Side chains at the interface of a terminase minibinder

Our target is a terminase from Bacillales, or possibly one domain of it: MDEKKIKALKSELLKRIDKKKKVQLEKIDRYINLVEIYYSLDGAIKDHGIMITTINGSQEFTKPNPAIAEKNKVNSSLIALGKDLGLDVPIGSGEINTNGSDKSKSDLI

Our starting binder is a helical miniprotein of 66 residues: SRARRLVRRVFDRLMRRYGGEFSPETRRELAVLADYIAETSEGLPAEQIVAMVEEVFAYARERAAQ

Here is the predicted structure of the unmutated complex.
Amino acid sequence: MDEKKIKALKSELLKRIDKKKKVQLEKIDRYINLVEIYYSLDGAIKDHGIMITTINGSQEFTKPNPAIAEKNKVNSSLIALGKDLGLDVPIGSGEINTNGSDKSKSDLI
Amino acid sequence: SRARRLVRRVFDRLMRRYGGEFSPETRRELAVLADYIAETSEGLPAEQIVAMVEEVFAYARERAAQ
Repeated sequence: MDEKKIKALKSELLKRIDKKKKVQLEKIDRYINLVEIYYSLDGAIKDHGIMITTINGSQEFTKPNPAIAEKNKVNSSLIALGKDLGLDVPIGSGEINTNGSDKSKSDLI
Repeated sequence: SRARRLVRRVFDRLMRRYGGEFSPETRRELAVLADYIAETSEGLPAEQIVAMVEEVFAYARERAAQ
């Protein structure tokens, strides 16, 4: 995680809101926290792998890294909060602000 | 379920394209992870489910290239 990139992201987000509205400031703080969590989970997957092996006595148990599911939950939260803030989220499904009056995502797979 | 069918389609496509880069053990692990994603992604948008499967393959490909 790069602190310069986080600061730049926060600065950009602050430009998109009415700074007199404290609820909007709180939403940006939450968004930044979720981004930090997202990258922390990404790092955990890179460091420990997509499967985790737990040793219990003489037995080994291998299971999916739970950070994968948690990262998905964080990404869902980022998408939802990004829509509330009027942003495009770079990962997963994003909200598209159309140029026209007709917006239909039902035709896409 | 819809999530399971989607995950299976994406998994099969990615395995055909990249499966040769993996050990048999890694391919088995990826299959387990696909089932896990299908079970934990019910109700999520299709694009997000596809991205999760793609990310898991990307992690595996990065590891295999080392």

At one end of the site, target Ile50, Met51, Pro64, Ile68 and Ala69 offer a nonpolar surface to the binder's second helix. The third helix reaches more polar ground, including target Asp42, Lys71, Asn72 and Ser76. Every structure and binding effect here is computed, not measured. We compare each variant with the parent, the best design so far.

Y36N+Q48E leaves the predicted hold on the target far looser. In the parent, Tyr36 lies against target Pro64, Ile68 and Ala69, while Gln48 hydrogen-bonds to target Ser76. The variant cannot be placed reliably, perhaps because a small polar asparagine is a poor substitute for the ring.

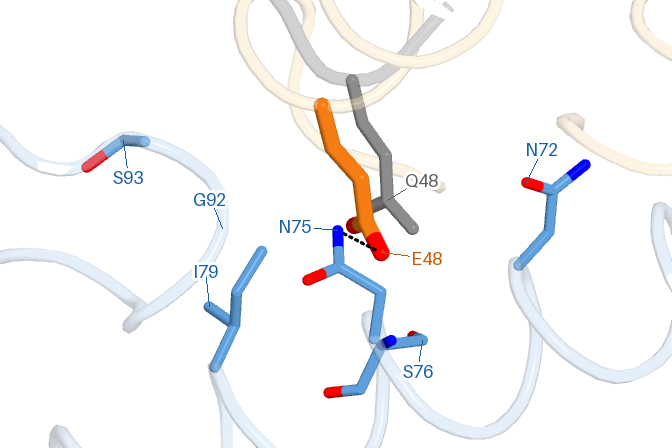
Q48E is shown near target Ser76 and Ile79, with the old side chain gray, the new one orange and the target's residues blue. In every panel, a dashed line is a polar contact in that particular model; the discussion ignores those that don't recur across predictions.

For E55T+Y59T, the prediction is that binding is sharply down. The parent's Glu55 forms a salt bridge with target Lys71, and its Tyr59 hydrogen-bonds to target Asp42 and Lys71. Threonine, short and uncharged, probably replaces neither.

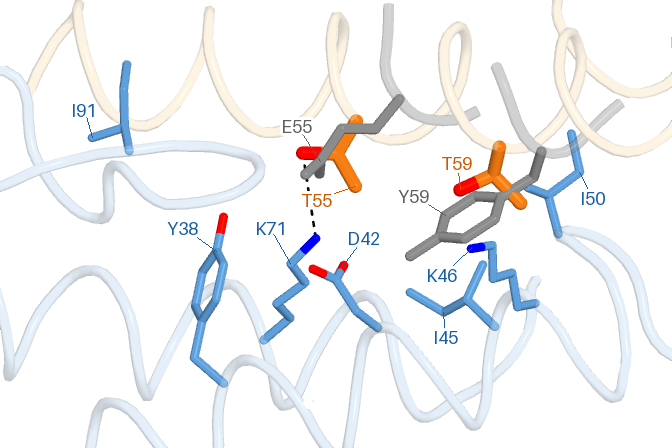
E55T and Y59T are shown with target Tyr38, Asp42, Ile45 and Lys71.

The L33A+Y36Q+Q48H variant shows poorer predicted binding. Binder Leu33 and Tyr36 cover the nonpolar patch around target Pro64, and alanine and glutamine plausibly cover less. Without a trustworthy model, we cannot say whether histidine keeps the contact with target Ser76.

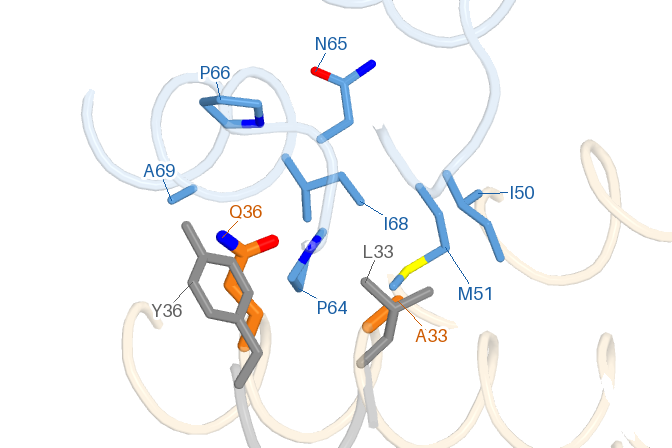
L33A and Y36Q appear beside target Ile50, Met51, Pro64 and Ile68.

Y36L+Q48S+Y59V tightens the predicted hold and becomes the parent. Binder Val59 gives up the tyrosine's hydrogen bonds but sits against target Ile45, Gly49 and Ile50, a suitably nonpolar setting. Binder Ser48 hydrogen-bonds to the backbone of target Ile91, while Leu36 keeps only target Pro64. Elsewhere, binder Thr40 gains a hydrogen bond to target Asn72. We cannot credit any one mutation.

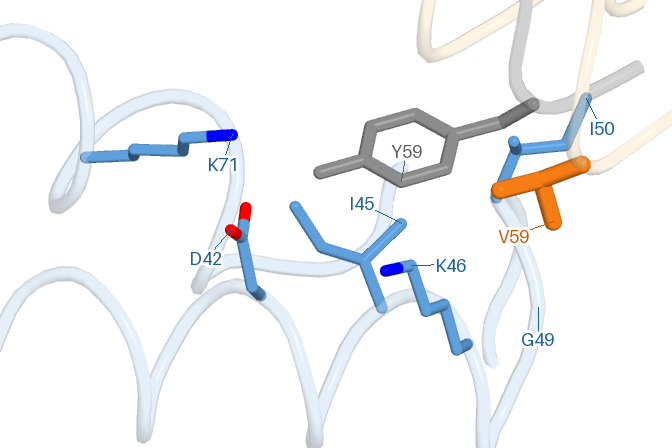
Y59V is shown with target Ile45, Gly49 and Ile50.

With I37E+M52Y, computed binding is far down. The parent's Ile37 only grazes target Ile68 and Asn72, and its Met52 rests on target Lys71. A partly buried charge or a bulky ring could be responsible, but the contacts don't settle it.

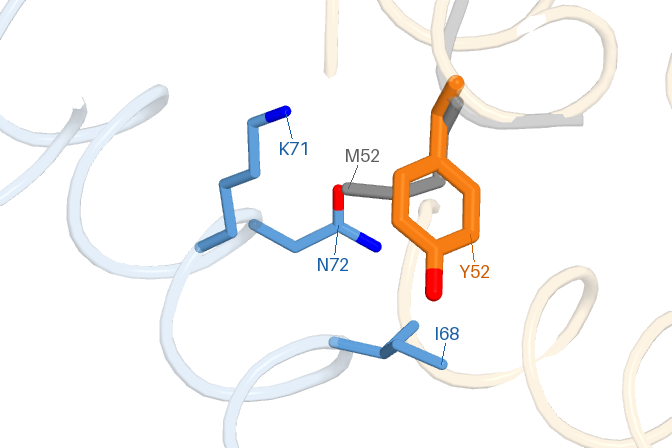
M52Y is laid onto the parent's pose near target Ile68, Lys71 and Asn72.

The L36F+T40Q+S48L variant shows much poorer modelled binding. Phenylalanine looks reasonable beside target Pro64, but the other mutations replace the side chains that hydrogen-bond to target Asn72 and Ile91. Their added bulk may not fit.

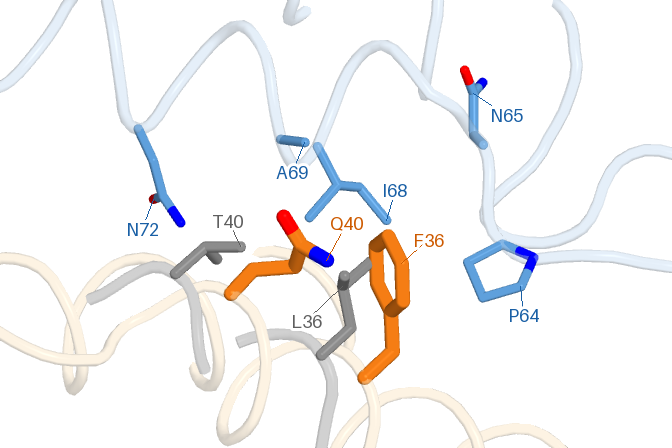
L36F and T40Q appear with target Pro64, Ala69 and Asn72.

A51L+V56F leaves the expected grip far looser. Binder Ala51 touches target Gly92, and binder Val56 touches target Ile50. Both positions stay nonpolar but grow, so crowding is a likely explanation.

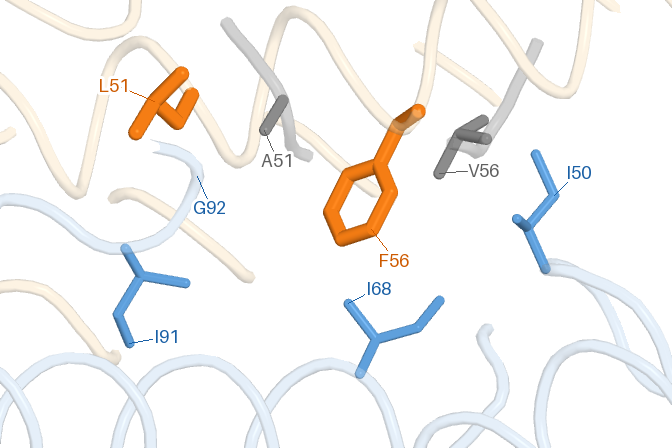
A51L and V56F are shown with target Ile50, Ile68 and Gly92.

The prediction for L33Y+L44K+E55R is that binding falls steeply. Arginine puts a positive charge where the binder's glutamate pairs with target Lys71, so it may be repelled. Tyrosine also adds bulk by target Ile50, and lysine replaces a leucine lying on target Asn72, Asn75 and Ser76.

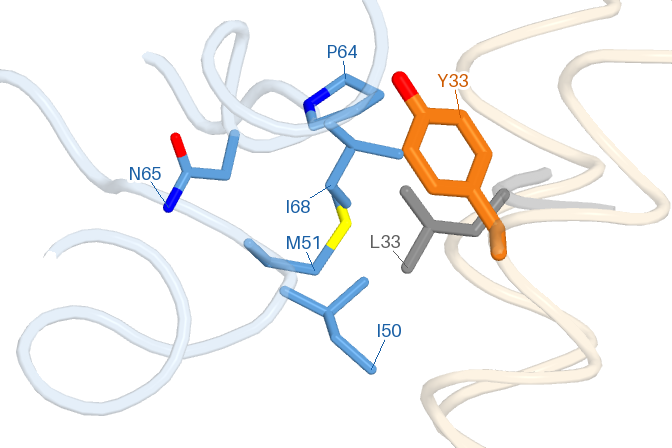
L33Y appears beside target Ile50, Met51 and Pro64.

The V32F+P45I+V56R variant shows far weaker computed binding. Arginine brings a charge to nonpolar target Ile50, and the binder's loop loses a proline that meets target Ile79 and may set the turn. Binder Val32 only brushes target Pro64, so its part is unclear.

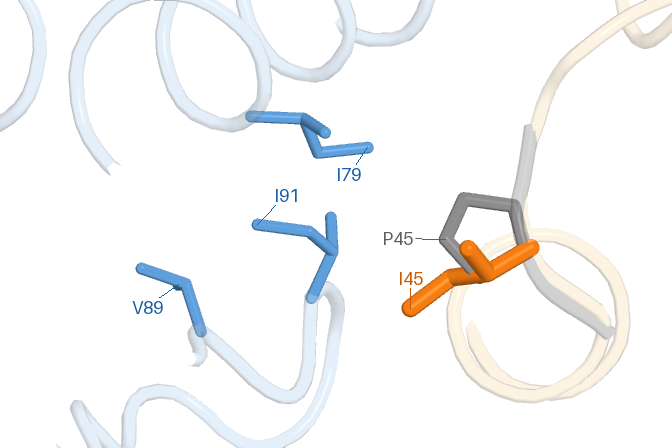
P45I is overlaid on the parent's pose near target Ile79, Val89 and Ile91.

T40Q+S48M greatly loosens the predicted hold. Again we replace the binder's hydrogen-bonding partners for target Asn72 and Ile91, this time leaving Leu36 alone. That suggests at least one of these two positions needs a short side chain.

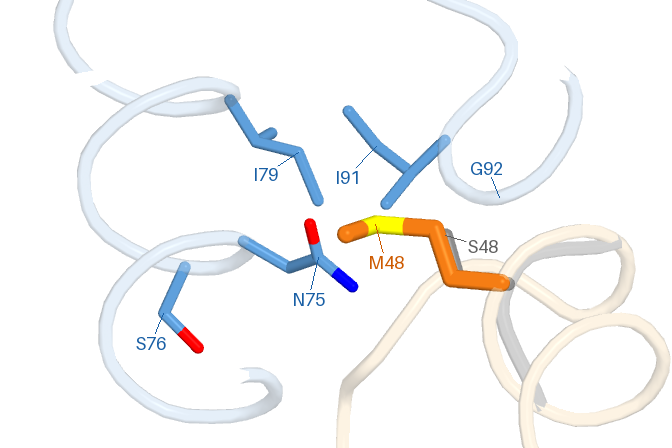
S48M is laid onto the parent's pose near target Ser76, Ile79 and Ile91.

For E29R+L44M+R63F, modelled binding is well down. Phenylalanine cannot make the hydrogen bonds that binder Arg63 gives to the backbone of target Lys46 and Asp47. The other mutations may disturb packing on target Met51 and around Asn72.

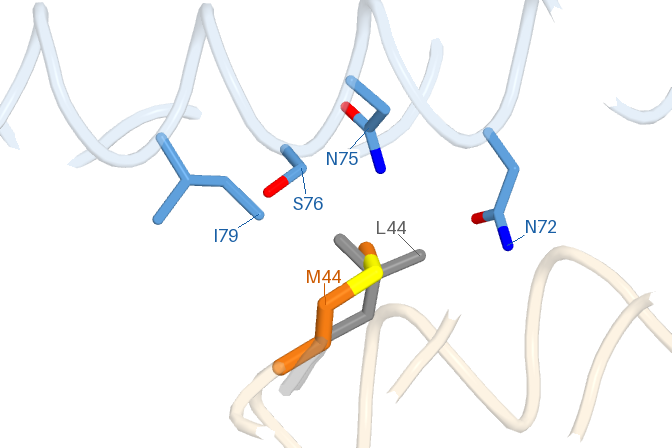
L44M is shown with target Asn72, Asn75 and Ser76.

The I37Y+S41N+L44Q variant shows much poorer predicted binding. All three binder positions gather around target Asn72, to which binder Ser41 hydrogen-bonds. No dependable arrangement emerges, possibly because the new side chains crowd that asparagine.

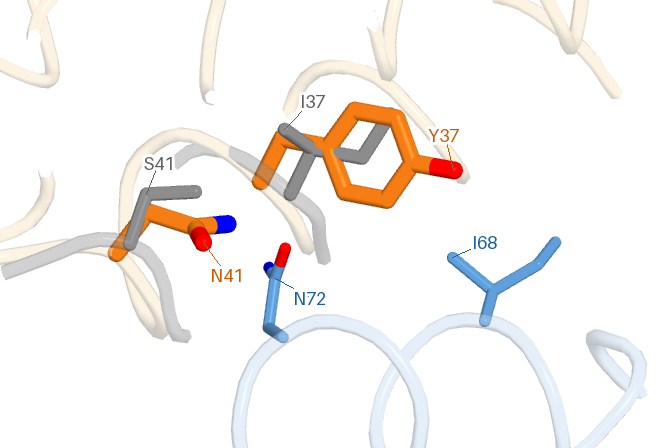
I37Y and S41N are overlaid on the parent's pose beside target Ile68 and Asn72.

L36Y+S48A makes the computed hold far tighter, and we carry both mutations forward. The restored Tyr36 spans target Pro64, Ile68 and Ala69, where leucine reaches only the proline. Binder Ala48 trades the hydrogen bond to target Ile91 for packing against Ser76, and binder Thr40 trades its bond to target Asn72 for packing against Ala69. Better surface fit seems to outweigh the lost bonds, though the two mutations share the credit.

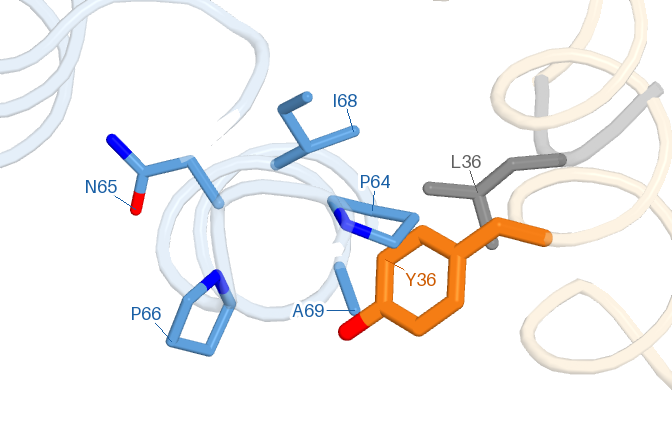
L36Y appears with target Pro64, Ile68 and Ala69.

With L44E+A51N+R63H, predicted binding drops a long way. Binder Glu44 hydrogen-bonds to target Ser76 but loses the leucine's packing along Asn72, Lys73 and Ser76, probably a poor exchange. Binder position 51 still just skims target Asn75, and position 63 has no stable partner before or after.

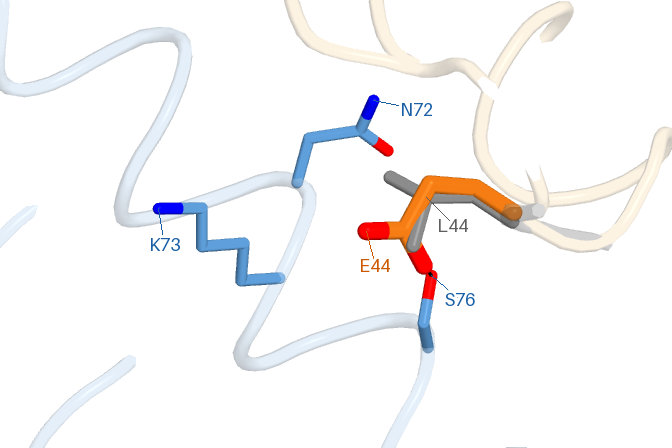
L44E is shown near target Asn72, Lys73 and Ser76, with the parent laid onto the new pose.

The L44K+E47D+A51V variant shows far poorer expected binding. The new lysine may be repelled by target Lys73, and the shorter aspartate may fall short of target Ile79. Valine adds bulk near target Asn75.

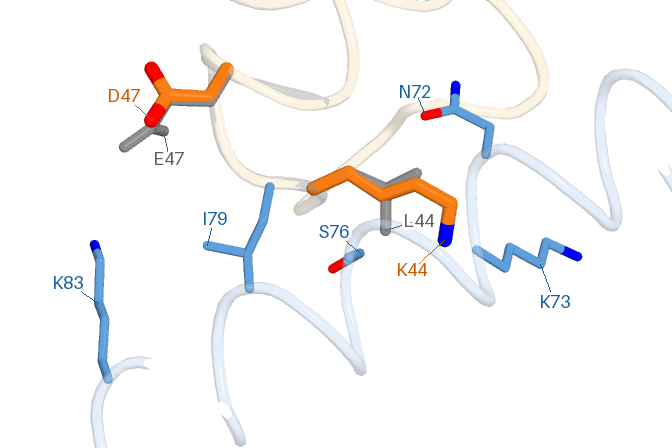
L44K and E47D are laid onto the parent's pose near target Lys73, Ser76 and Ile79.

L44N+V56Y+V59A leaves the modelled grip much looser. The parent's Val56 and Val59 both touch target Ile50, and enlarging one while shrinking the other could spoil that fit. The binder also loses Leu44 again.

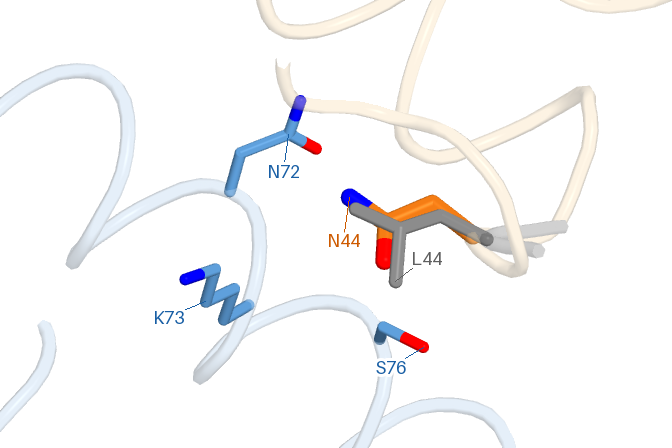
L44N is overlaid on the parent's pose beside target Asn72, Lys73 and Ser76.

For Y36D+A48E+E55Q, computed binding is sharply down. Aspartate offers a charge to the nonpolar patch at target Pro64, glutamate may crowd target Ser76, and glutamine cannot form the salt bridge with target Lys71. Any of these could contribute.

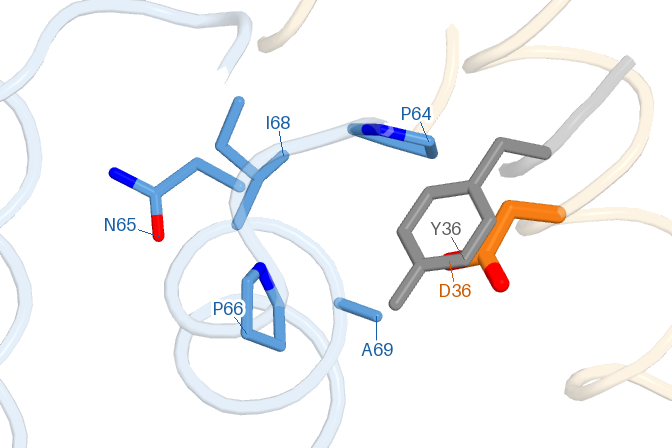
Y36D appears beside target Pro64, Ile68 and Ala69.

The L33V+M52D+E55D variant shows better predicted binding, and we keep it. Binder Val33 retains target Ile50 and Pro64 but releases Met51, which binder Val32 picks up. Binder Asp52 lies on target Ile68 and Asn72, as the methionine does in the parent. Binder Asp55 keeps the salt bridge with target Lys71 and stays near the like-charged Asp42, while binder Tyr36 shifts from target Ile68 to Pro66. Shorter side chains may let the helices settle better, but the contacts don't clearly explain the gain.

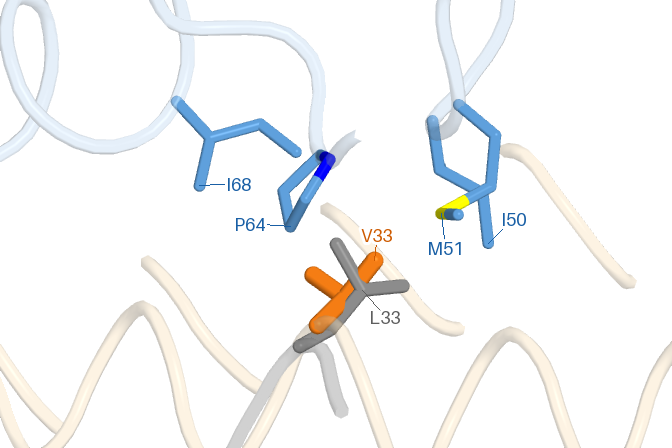
L33V is shown with target Ile50, Met51 and Pro64.

That variant is our best overall, with predicted binding far better than at the start. It carries L33V+Q48A+M52D+E55D+Y59V: SRARRLVRRVFDRLMRRYGGEFSPETRRELAVVADYIAETSEGLPAEAIVADVEDVFAVARERAAQ

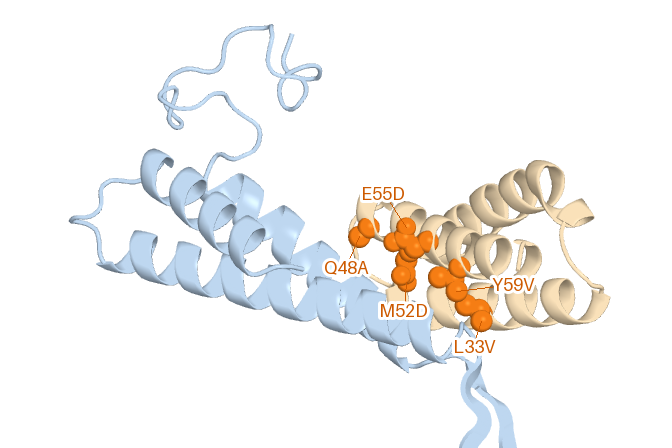
The whole final complex is shown with the target pale blue, the binder pale orange and the side chains that differ from the start as orange spheres.

So what does this target want? Every variant combines mutations, so the preferences at single positions are inferences. The predictions favor tyrosine at binder position 36, spread over target Pro64 and Ala69, and modest nonpolar side chains such as valine at binder positions 33, 56 and 59, around target Ile50. Along the target helix bearing Asn72 and Ser76, they favor a binder with Leu44 and small residues at 40, 41 and 48. They also favor an acid at binder position 55, facing target Lys71, and they accept aspartate at 52.

On the binder, the predictions argue against acids or amides at 36, polar or charged replacements at 44, losing the negative charge at 55, and bulky side chains at 33, 48 and 56.